Fitting an antibody to a helical face of HPr

A surface rich in alanine gives a binder little to grip. Its methyl groups offer shallow hydrophobic contact, while the polar and charged groups around them need partners to replace the water they lose on burial. That was the problem at this site on the phosphocarrier protein HPr, where two helices lay beside a strand and several loops. The binder was an antibody Fv, made of heavy and light variable domains. All structures and binding outcomes here came from a prediction model, and none was measured.

Target sequence: MSEANGQPLVRELPILNKKGLHARASAKFVQTVENFPDAEVKVTRNGETVHGSSIMGLMMLSAGIGSSITVETSGAQAAEAMAAIEALLADRFHEEE

Starting design: VH: QVQLVQSGAEVKKPGSSVKVSCKASGGSINQFPVSWVRQAPGQGLEWMGWIFRAAGVTNYAQKFQGRVIITADESSNTAYMELNSLKSEDTAVYYCAKVQLIPSSPTSGLYILFFDIWGQGTMVTVSS VL: DIVLTQTPLSLPVSLGDQASISCRSSQSLLDSDGNNNLHWYLQKPGQSPKLLIYKASERASGVPDRFSGSGSGTDFTLKISRVEAEDLGVYFCSQAEFLGPFTFGAGTKLELK

Modelled complex:
């Protein structure tokens, strides 16, 4: 159990890939999150909050290029989960554009 | 506690390639970034690159871009570093290391990063 | 890239001496949250490096209290209050940014006179 964690992390992250949170990007988001069973992930846009493990939920946020999402992670793996999500988004979900 | 155990020493000829393995135990290789750092005999430490398998992201030091390939295999819980087109200057001990991430604050997006666990090292000797 | 300059490069000592090692950064390592992103490693002869100090002043687990780190911004110091035989080896300072690069000082070899 991590001694450094007991407080949620909250970050506003920009959407940098051309297609935004479409089906394949949302699936990659969920795959990334699923590596961290000891982290809970919530994603909020425009007042709507969905679970970071829900592909359909992420798609319904309709986050396009140039918009942002607010990501909250909590639990023992909160820091690692947040860092992985940030790296994925900075890499534009491994999309060329 | 995580442990990293590396493959054994290798002797290689110039122009060939080497692939060093780094097997994790006590934690999943997917859940933390793994860096590769080398040390030529009598010299300092030189960062080569890292992989964050959960994010599917790699990053390489500019010096090694185009020659190094860093991968990880979830089923074997093992990271790999392959260095191509070997030269005598690549003779070194190659280390894998776990990157520990500490958020600097809950909201800033800043991280403090250091290597908290190191493998035992793999000597790679490149000679004609 | 950030350059870390360690002095001295070689530090001969007798057991029981106090030792002091300097690391100077080309850019400030103090982040906007007030944390200093400077870390120290010890590499004992024939071993891999091990974390000694992180965030300039925090001792890693199991590190004796005779080791202390201090400094902020661009100037950092590692002190050993009373050198023991197991402290001999090479000390490296280091810094890293999230997406890289990770950089190291050239090292300071602590060795017997």

Residues are numbered sequentially along each chain, without an antibody numbering scheme. Binder residues are marked heavy or light, and all others belong to the target.

At the start, heavy Asn30 and heavy Gln31 in CDR-H1 hydrogen-bonded to the target's Asn35. CDR-H2 lay across Phe36, Ala83, Ala84 and Ala87 and reached His94. The long CDR-H3 stretched from Ala83 and Glu86 to the strand carrying Leu9, Val10 and Arg11, while light Phe98 rested against Ala83 and Glu86. Each trial altered the current lead, meaning the best design so far, and was compared with it.

Trial 1 changed heavy Gln31 to Asn, heavy Gly56 to Asp and heavy Pro106 to Ala. Per the model, this probably impaired recognition severely, and no reliable binding arrangement emerged. Heavy Gln31 had hydrogen-bonded to Gln77 and the Asn35 backbone while lying against Phe36, and the shorter Asn may have lacked the reach. Heavy Gly56 had bonded to His94 through its backbone, and heavy Pro106 had contacted Gln7 and Val10. With three loops altered together, no single change could be blamed.

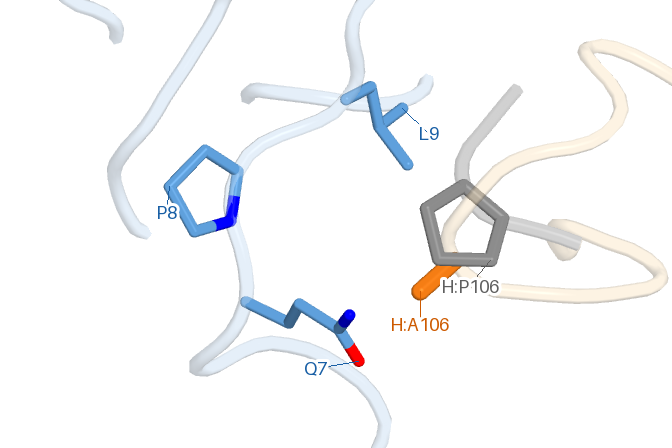
Heavy Pro106 to Ala is overlaid on the earlier pose near Gln7, Pro8 and Leu9, with the old side chain gray, the new one orange and target residues blue. Throughout, dashed lines are the polar contacts of just the one model drawn; the discussion ignores those that don't recur across predictions.

Trial 2 changed heavy Gly109 to Glu, and the predicted verdict on binding was strongly unfavorable. This CDR-H3 glycine had only grazed Arg11 and Glu86, yet the model could not confidently place the variant on the target. Glycine takes little room and permits backbone angles that other residues resist, so the loop may have depended on either property.

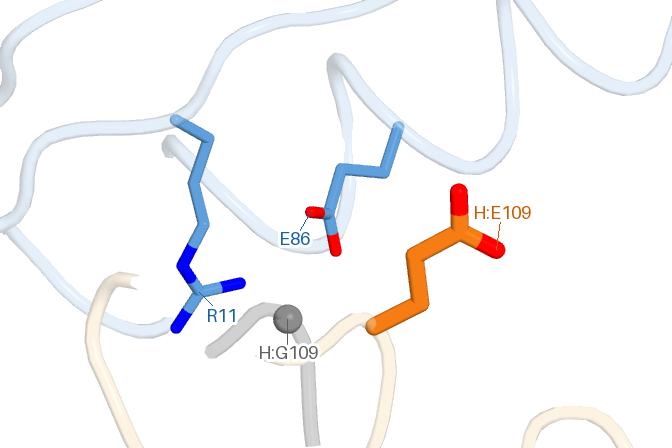
Heavy Gly109 to Glu is overlaid on the earlier pose beside Arg11 and Glu86.

Trial 3 changed heavy Pro106 to Tyr. The predicted interface was about as good as that of the current lead, which stayed in place. Tyrosine kept the contact with Gln7 and the backbone-to-backbone hydrogen bond with Val10, and added a backbone bond to Arg11. Since main-chain atoms did much of the work here, the side chain probably had some freedom.

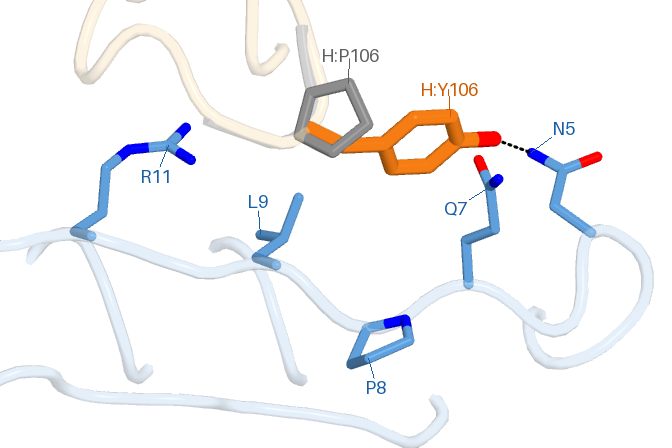
Heavy Pro106 to Tyr is shown with Asn5, Gln7, Pro8, Leu9 and Arg11.

Trial 4 changed heavy Leu101 to Ile, which on this prediction would make binding stronger. Both residues sat against Ala83, so the contacts alone did not explain the gain. Isoleucine is the same size as leucine but branches closer to the backbone, which may have steadied CDR-H3 or fitted the shallow surface better. This variant became the current lead.

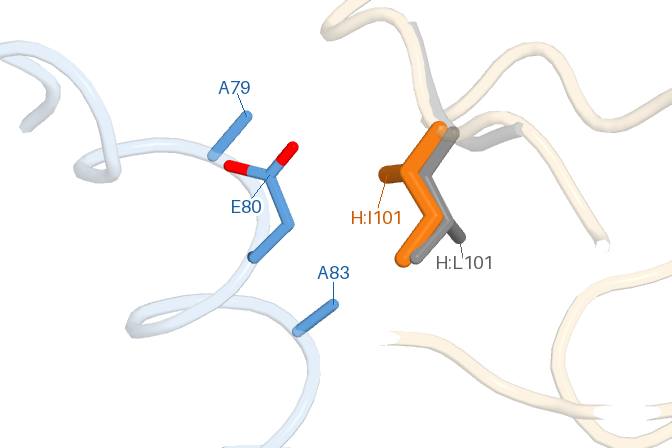
Heavy Leu101 to Ile is shown with Ala79, Glu80 and Ala83.

Trial 5 changed heavy Gly56 to Lys, likely a setback for predicted binding. This CDR-H2 position kept its backbone hydrogen bond to His94, and the new side chain also lay along that histidine. The extra contact brought no benefit in this design, for reasons the contacts did not reveal, and glycine was retained.

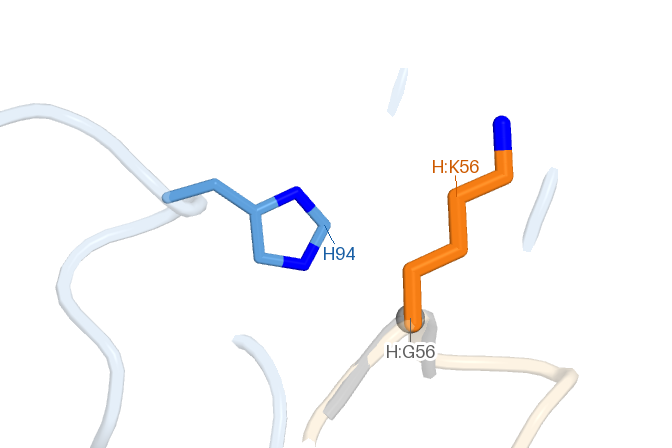
Heavy Gly56 to Lys is shown beside His94.

Trial 6 changed heavy Gly56 to Phe, and the model indicated that recognition probably suffered. The backbone bond to His94 survived, and the ring reached the target's Lys28, Gln31 and His94. As with lysine, touching more of the target did not make a better predicted interface, and the change was dropped.

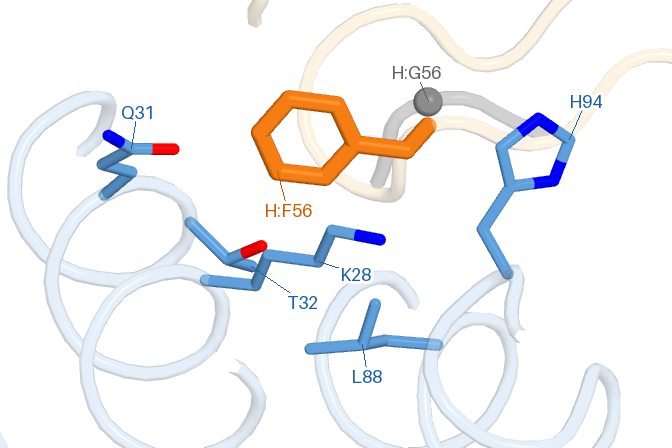
Heavy Gly56 to Phe is shown with the target's Lys28, Gln31, Thr32, Leu88 and His94.

Trial 7 changed heavy Ser104 to Arg, heavy Thr107 to Ala and heavy Tyr111 to Ala. The computed binding verdict was unfavorable. In the current lead, heavy Tyr111 had hydrogen-bonded to Arg11 and Glu86 and leaned on Arg11 and Ala83, all of which alanine gave up. Heavy Thr107's faint contacts vanished, as did the bond between heavy Pro106 and Val10. A new backbone bond from heavy Arg104 to Arg11 and contact between heavy Ile101 and Glu80 did not compensate. Losing the tyrosine was a plausible cause, though it was not tested alone.

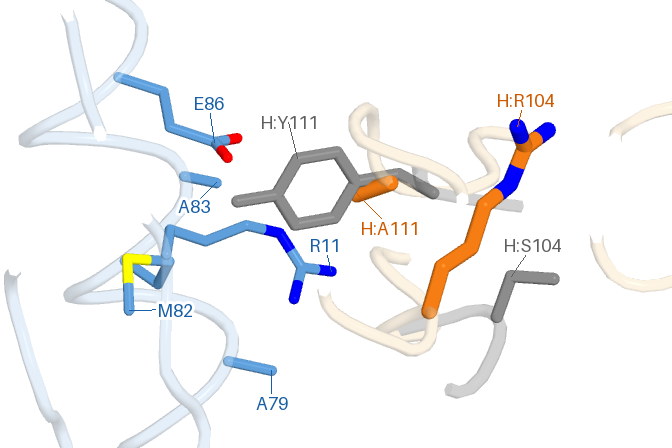
Heavy Tyr111 to Ala and heavy Ser104 to Arg are shown with Arg11, Ala79, Met82, Ala83 and Glu86.

Trial 8 changed heavy Leu110 to Tyr, and the predicted interface was likely better than that of the current lead. Old and new residues alike only brushed Arg11, so direct contact offered no explanation. The aromatic ring may have supported the shape of CDR-H3 from within the antibody. Heavy Tyr110 joined heavy Ile101 in the current lead.

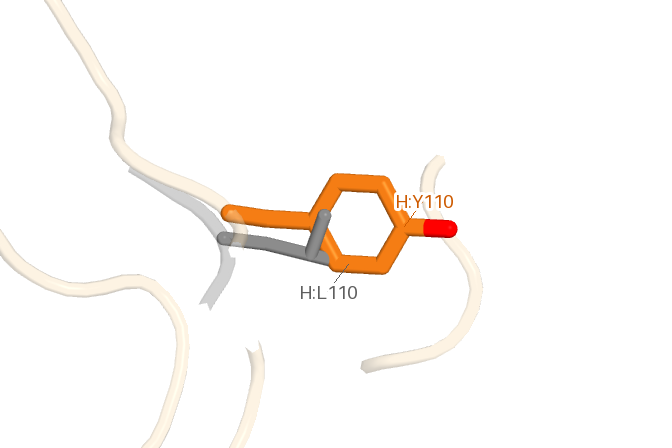
Heavy Leu110 to Tyr is shown with no target residue near enough to draw.

Trial 9 changed heavy Phe52 to Tyr, heavy Ile101 to Leu and heavy Gly109 to Asn. On this prediction, binding would be much weaker. Heavy Tyr52 gained Ala87 and a hydrogen bond to the Ala84 backbone, but lost the aromatic contact with Phe36. Heavy Leu101 now scarcely reached Ala83, and heavy Asn109 made only glancing contacts. The set undid an earlier gain and again replaced the CDR-H3 glycine, so the hydroxyl on heavy Tyr52 could not be judged separately. None of it was kept.

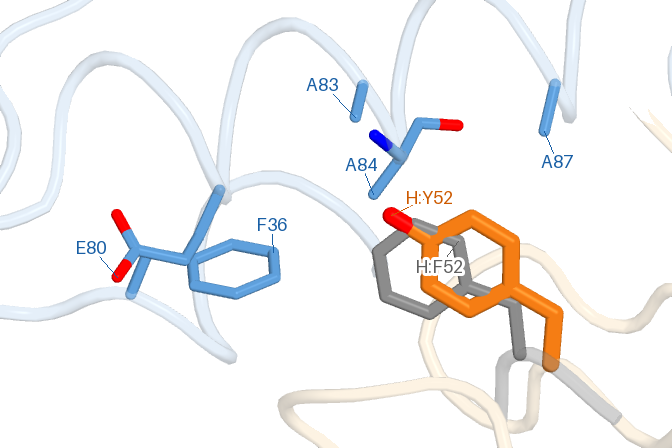
Heavy Phe52 to Tyr is shown with Phe36, Glu80, Ala83, Ala84 and Ala87.

Trial 10 changed heavy Gly56 to Lys again, now with heavy Tyr110 present. For predicted binding, this was likely a wash. Lysine again added side-chain contact with His94 to the backbone bond. Elsewhere, heavy Pro106 gained a backbone bond to Arg11, while heavy Tyr111 stopped leaning on it. The current lead stood, but the contrast with trial 5 suggested that a change's effect could depend on the surrounding sequence.

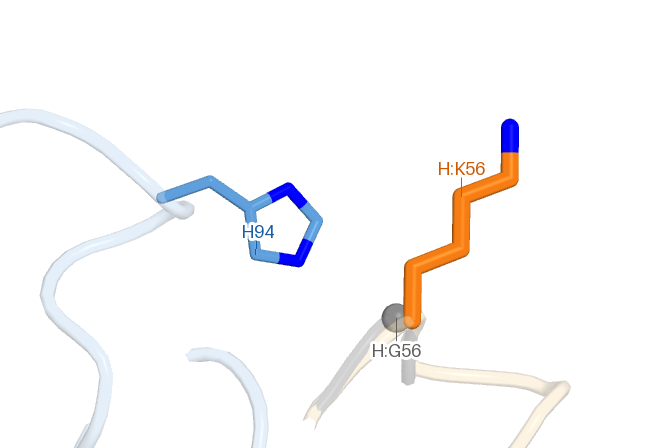
Heavy Gly56 to Lys is shown next to His94.

Trial 11 changed heavy Pro33 to Ile, heavy Gly56 to Lys and light Gly100 to Ser. Per the model, this probably enhanced recognition. Heavy Lys56 met His94 as before, the same exchange occurred around Arg11, and light Phe98 lost a contact with Ala87. Neither heavy position 33 in CDR-H1 nor light position 100 in CDR-L3 held steady contact with the target, before or after. Because lysine alone had been neutral, one or both of its companions probably contributed, perhaps by shaping the loops. All three passed into the current lead.

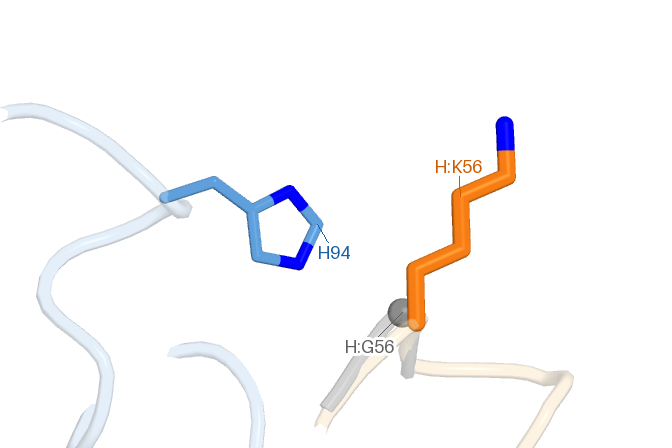
Heavy Gly56 to Lys is shown with the target's His94.

Trial 12 changed heavy Gln31 to Arg, heavy Lys56 to Asp and heavy Ile101 to Pro. The predicted verdict was strongly unfavorable, with no dependable placement on the target. Arginine replaced the amide that had bridged Asn35 and Gln77, aspartate replaced the chain lying along His94, and proline constrained the backbone opposite Ala83. Any of these could have contributed, and the set was discarded.

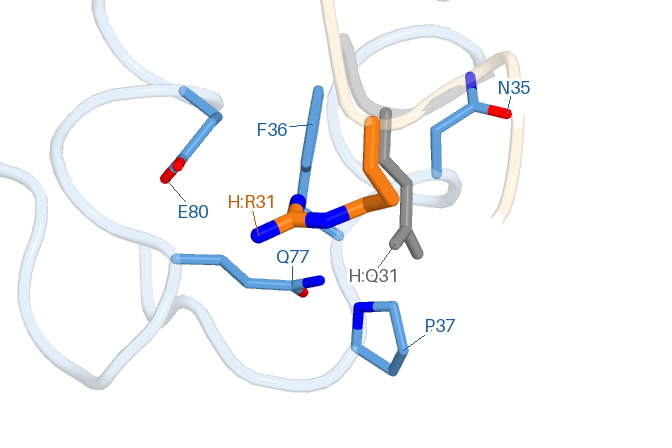
Heavy Gln31 to Arg is overlaid on the earlier pose near Asn35, Phe36, Pro37, Gln77 and Glu80.

Trial 13 changed heavy Ala55 to Ile. The predicted interface was likely far worse than that of the current lead, and the model found no convincing bound arrangement. Alanine had nestled against Ala84 and Leu88 while its backbone bonded to His94. A methyl group apparently filled the available space, and a branched side chain probably kept CDR-H2 from seating.

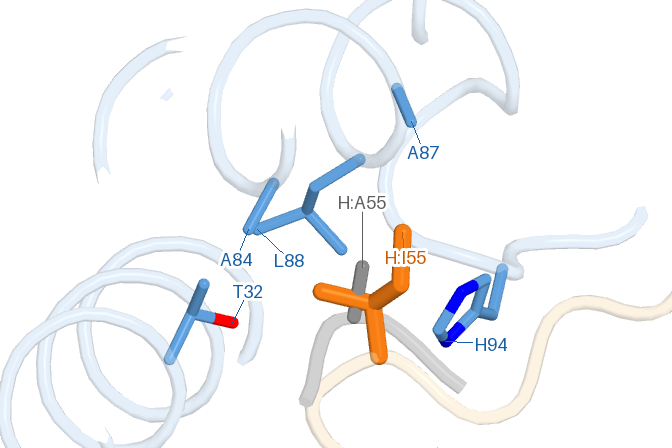
Heavy Ala55 to Ile is shown with Thr32, Ala84, Ala87, Leu88 and His94.

Trial 14 changed heavy Lys56 to Asp, which on this prediction would weaken binding. The backbone bond to His94 remained, but side-chain contact disappeared. That loss was an incomplete explanation, since glycine had managed without such contact. A negative charge may also have been unwelcome near Asp91, which the neighboring heavy Val57 touched. Lysine stayed.

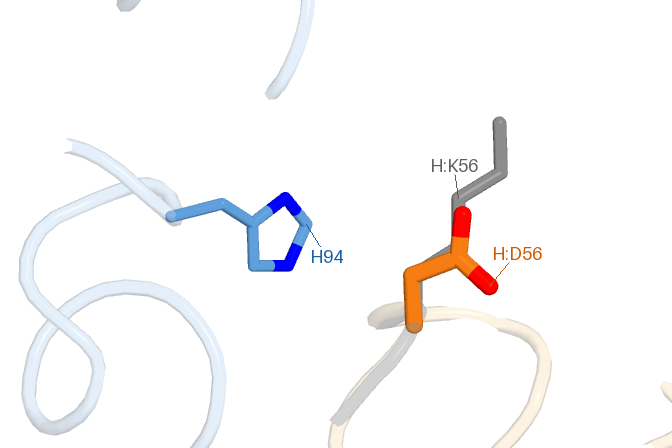
Heavy Lys56 to Asp is shown beside His94.

Trial 15 changed heavy Lys56 to His, heavy Gly109 to Tyr and heavy Tyr110 to Trp, likely a large setback for predicted binding. Histidine preserved both contacts with His94. Heavy Tyr109 bonded to Arg11 and the Glu12 backbone, and heavy Trp110 and heavy Tyr111 also bonded to Arg11, while heavy Pro106 lost its bond there. These mostly added contacts did not account for the decline. Replacing heavy Gly109 was again a suspect, though not isolated, and the current lead held.

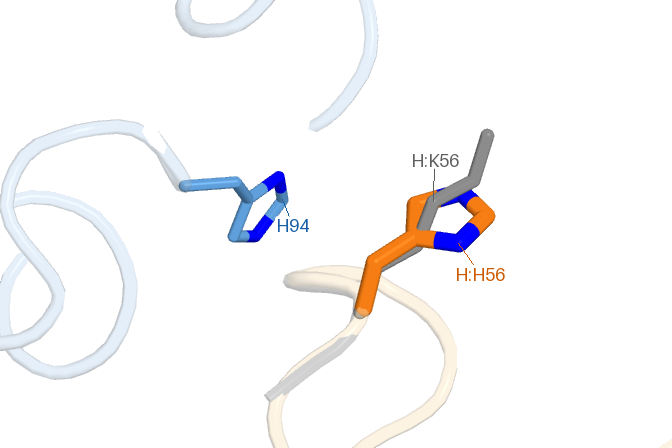
Heavy Lys56 to His is shown beside His94.

Trial 16 changed heavy Asn30 to Tyr, heavy Ala55 to Phe and heavy Lys56 to Tyr. The model indicated that recognition was probably badly impaired, and it gave no trustworthy pose. Three large rings replaced residues that had met Asn35, Ala84, Leu88 and His94. Crowding at heavy position 55 would agree with trial 13, although the other two changes may have added to it.

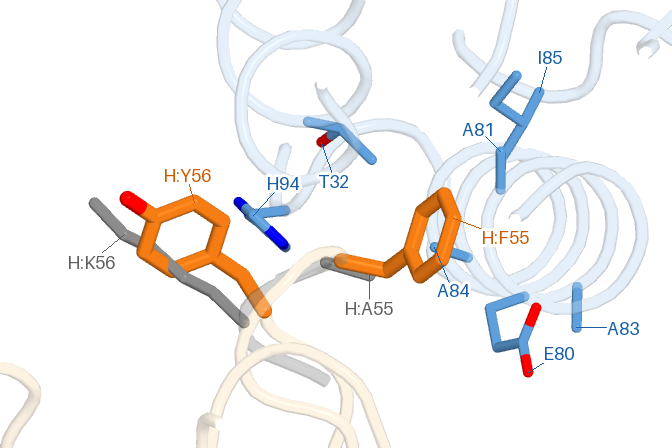
Heavy Ala55 to Phe and heavy Lys56 to Tyr are overlaid on the earlier pose near Thr32, Glu80, Ala81, Ala83, Ala84, Ile85 and His94.

The best design overall came from trial 11. It carried heavy Ile33, heavy Lys56, heavy Ile101, heavy Tyr110 and light Ser100, and its confidently modelled interface was predicted to be far better than the starting one.

Final design: VH: QVQLVQSGAEVKKPGSSVKVSCKASGGSINQFIVSWVRQAPGQGLEWMGWIFRAAKVTNYAQKFQGRVIITADESSNTAYMELNSLKSEDTAVYYCAKVQIIPSSPTSGYYILFFDIWGQGTMVTVSS VL: DIVLTQTPLSLPVSLGDQASISCRSSQSLLDSDGNNNLHWYLQKPGQSPKLLIYKASERASGVPDRFSGSGSGTDFTLKISRVEAEDLGVYFCSQAEFLSPFTFGAGTKLELK

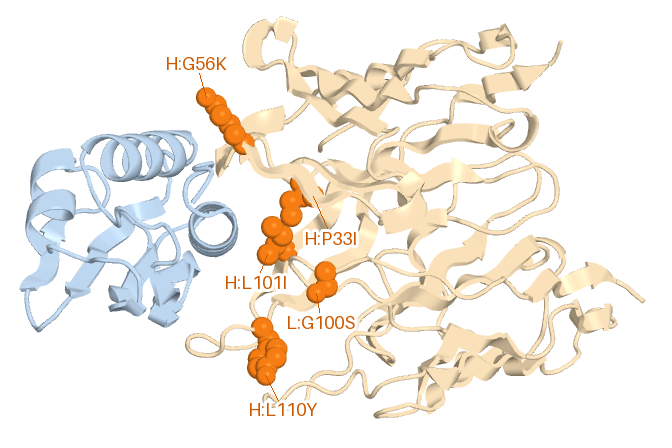
The whole final complex is shown with the target pale blue, the binder pale orange and side chains that differ from the start as orange spheres.

The predictions favored close hydrophobic cover for the target's helices: heavy Phe52 over Phe36, Ala83 and Ala84, a small heavy Ala55 against Ala84 and Leu88, and a branched heavy Ile101 on Ala83. Heavy Val57, heavy Pro103, light Phe98 and light Leu99 extended that cover. At the polar rim, the favored design kept the amides of heavy Asn30 and heavy Gln31 for Asn35 and Gln77, and heavy Tyr111 for Glu86, although these were only varied alongside other changes. Backbone hydrogen bonds held Val10, Arg11, Thr32 and His94, and heavy position 106 accepted either proline or tyrosine.

The predictions also favored tyrosine at heavy position 110 and the pairing of heavy Ile33 and light Ser100 with heavy Lys56, even though only the lysine made steady contact with the target. They argued against bulk at heavy position 55, replacement of heavy Gly109, and aspartate or phenylalanine at heavy position 56. On this surface, the model preferred a snug fit with preserved backbone bonds, and extra contacts alone were a poor guide to improvement.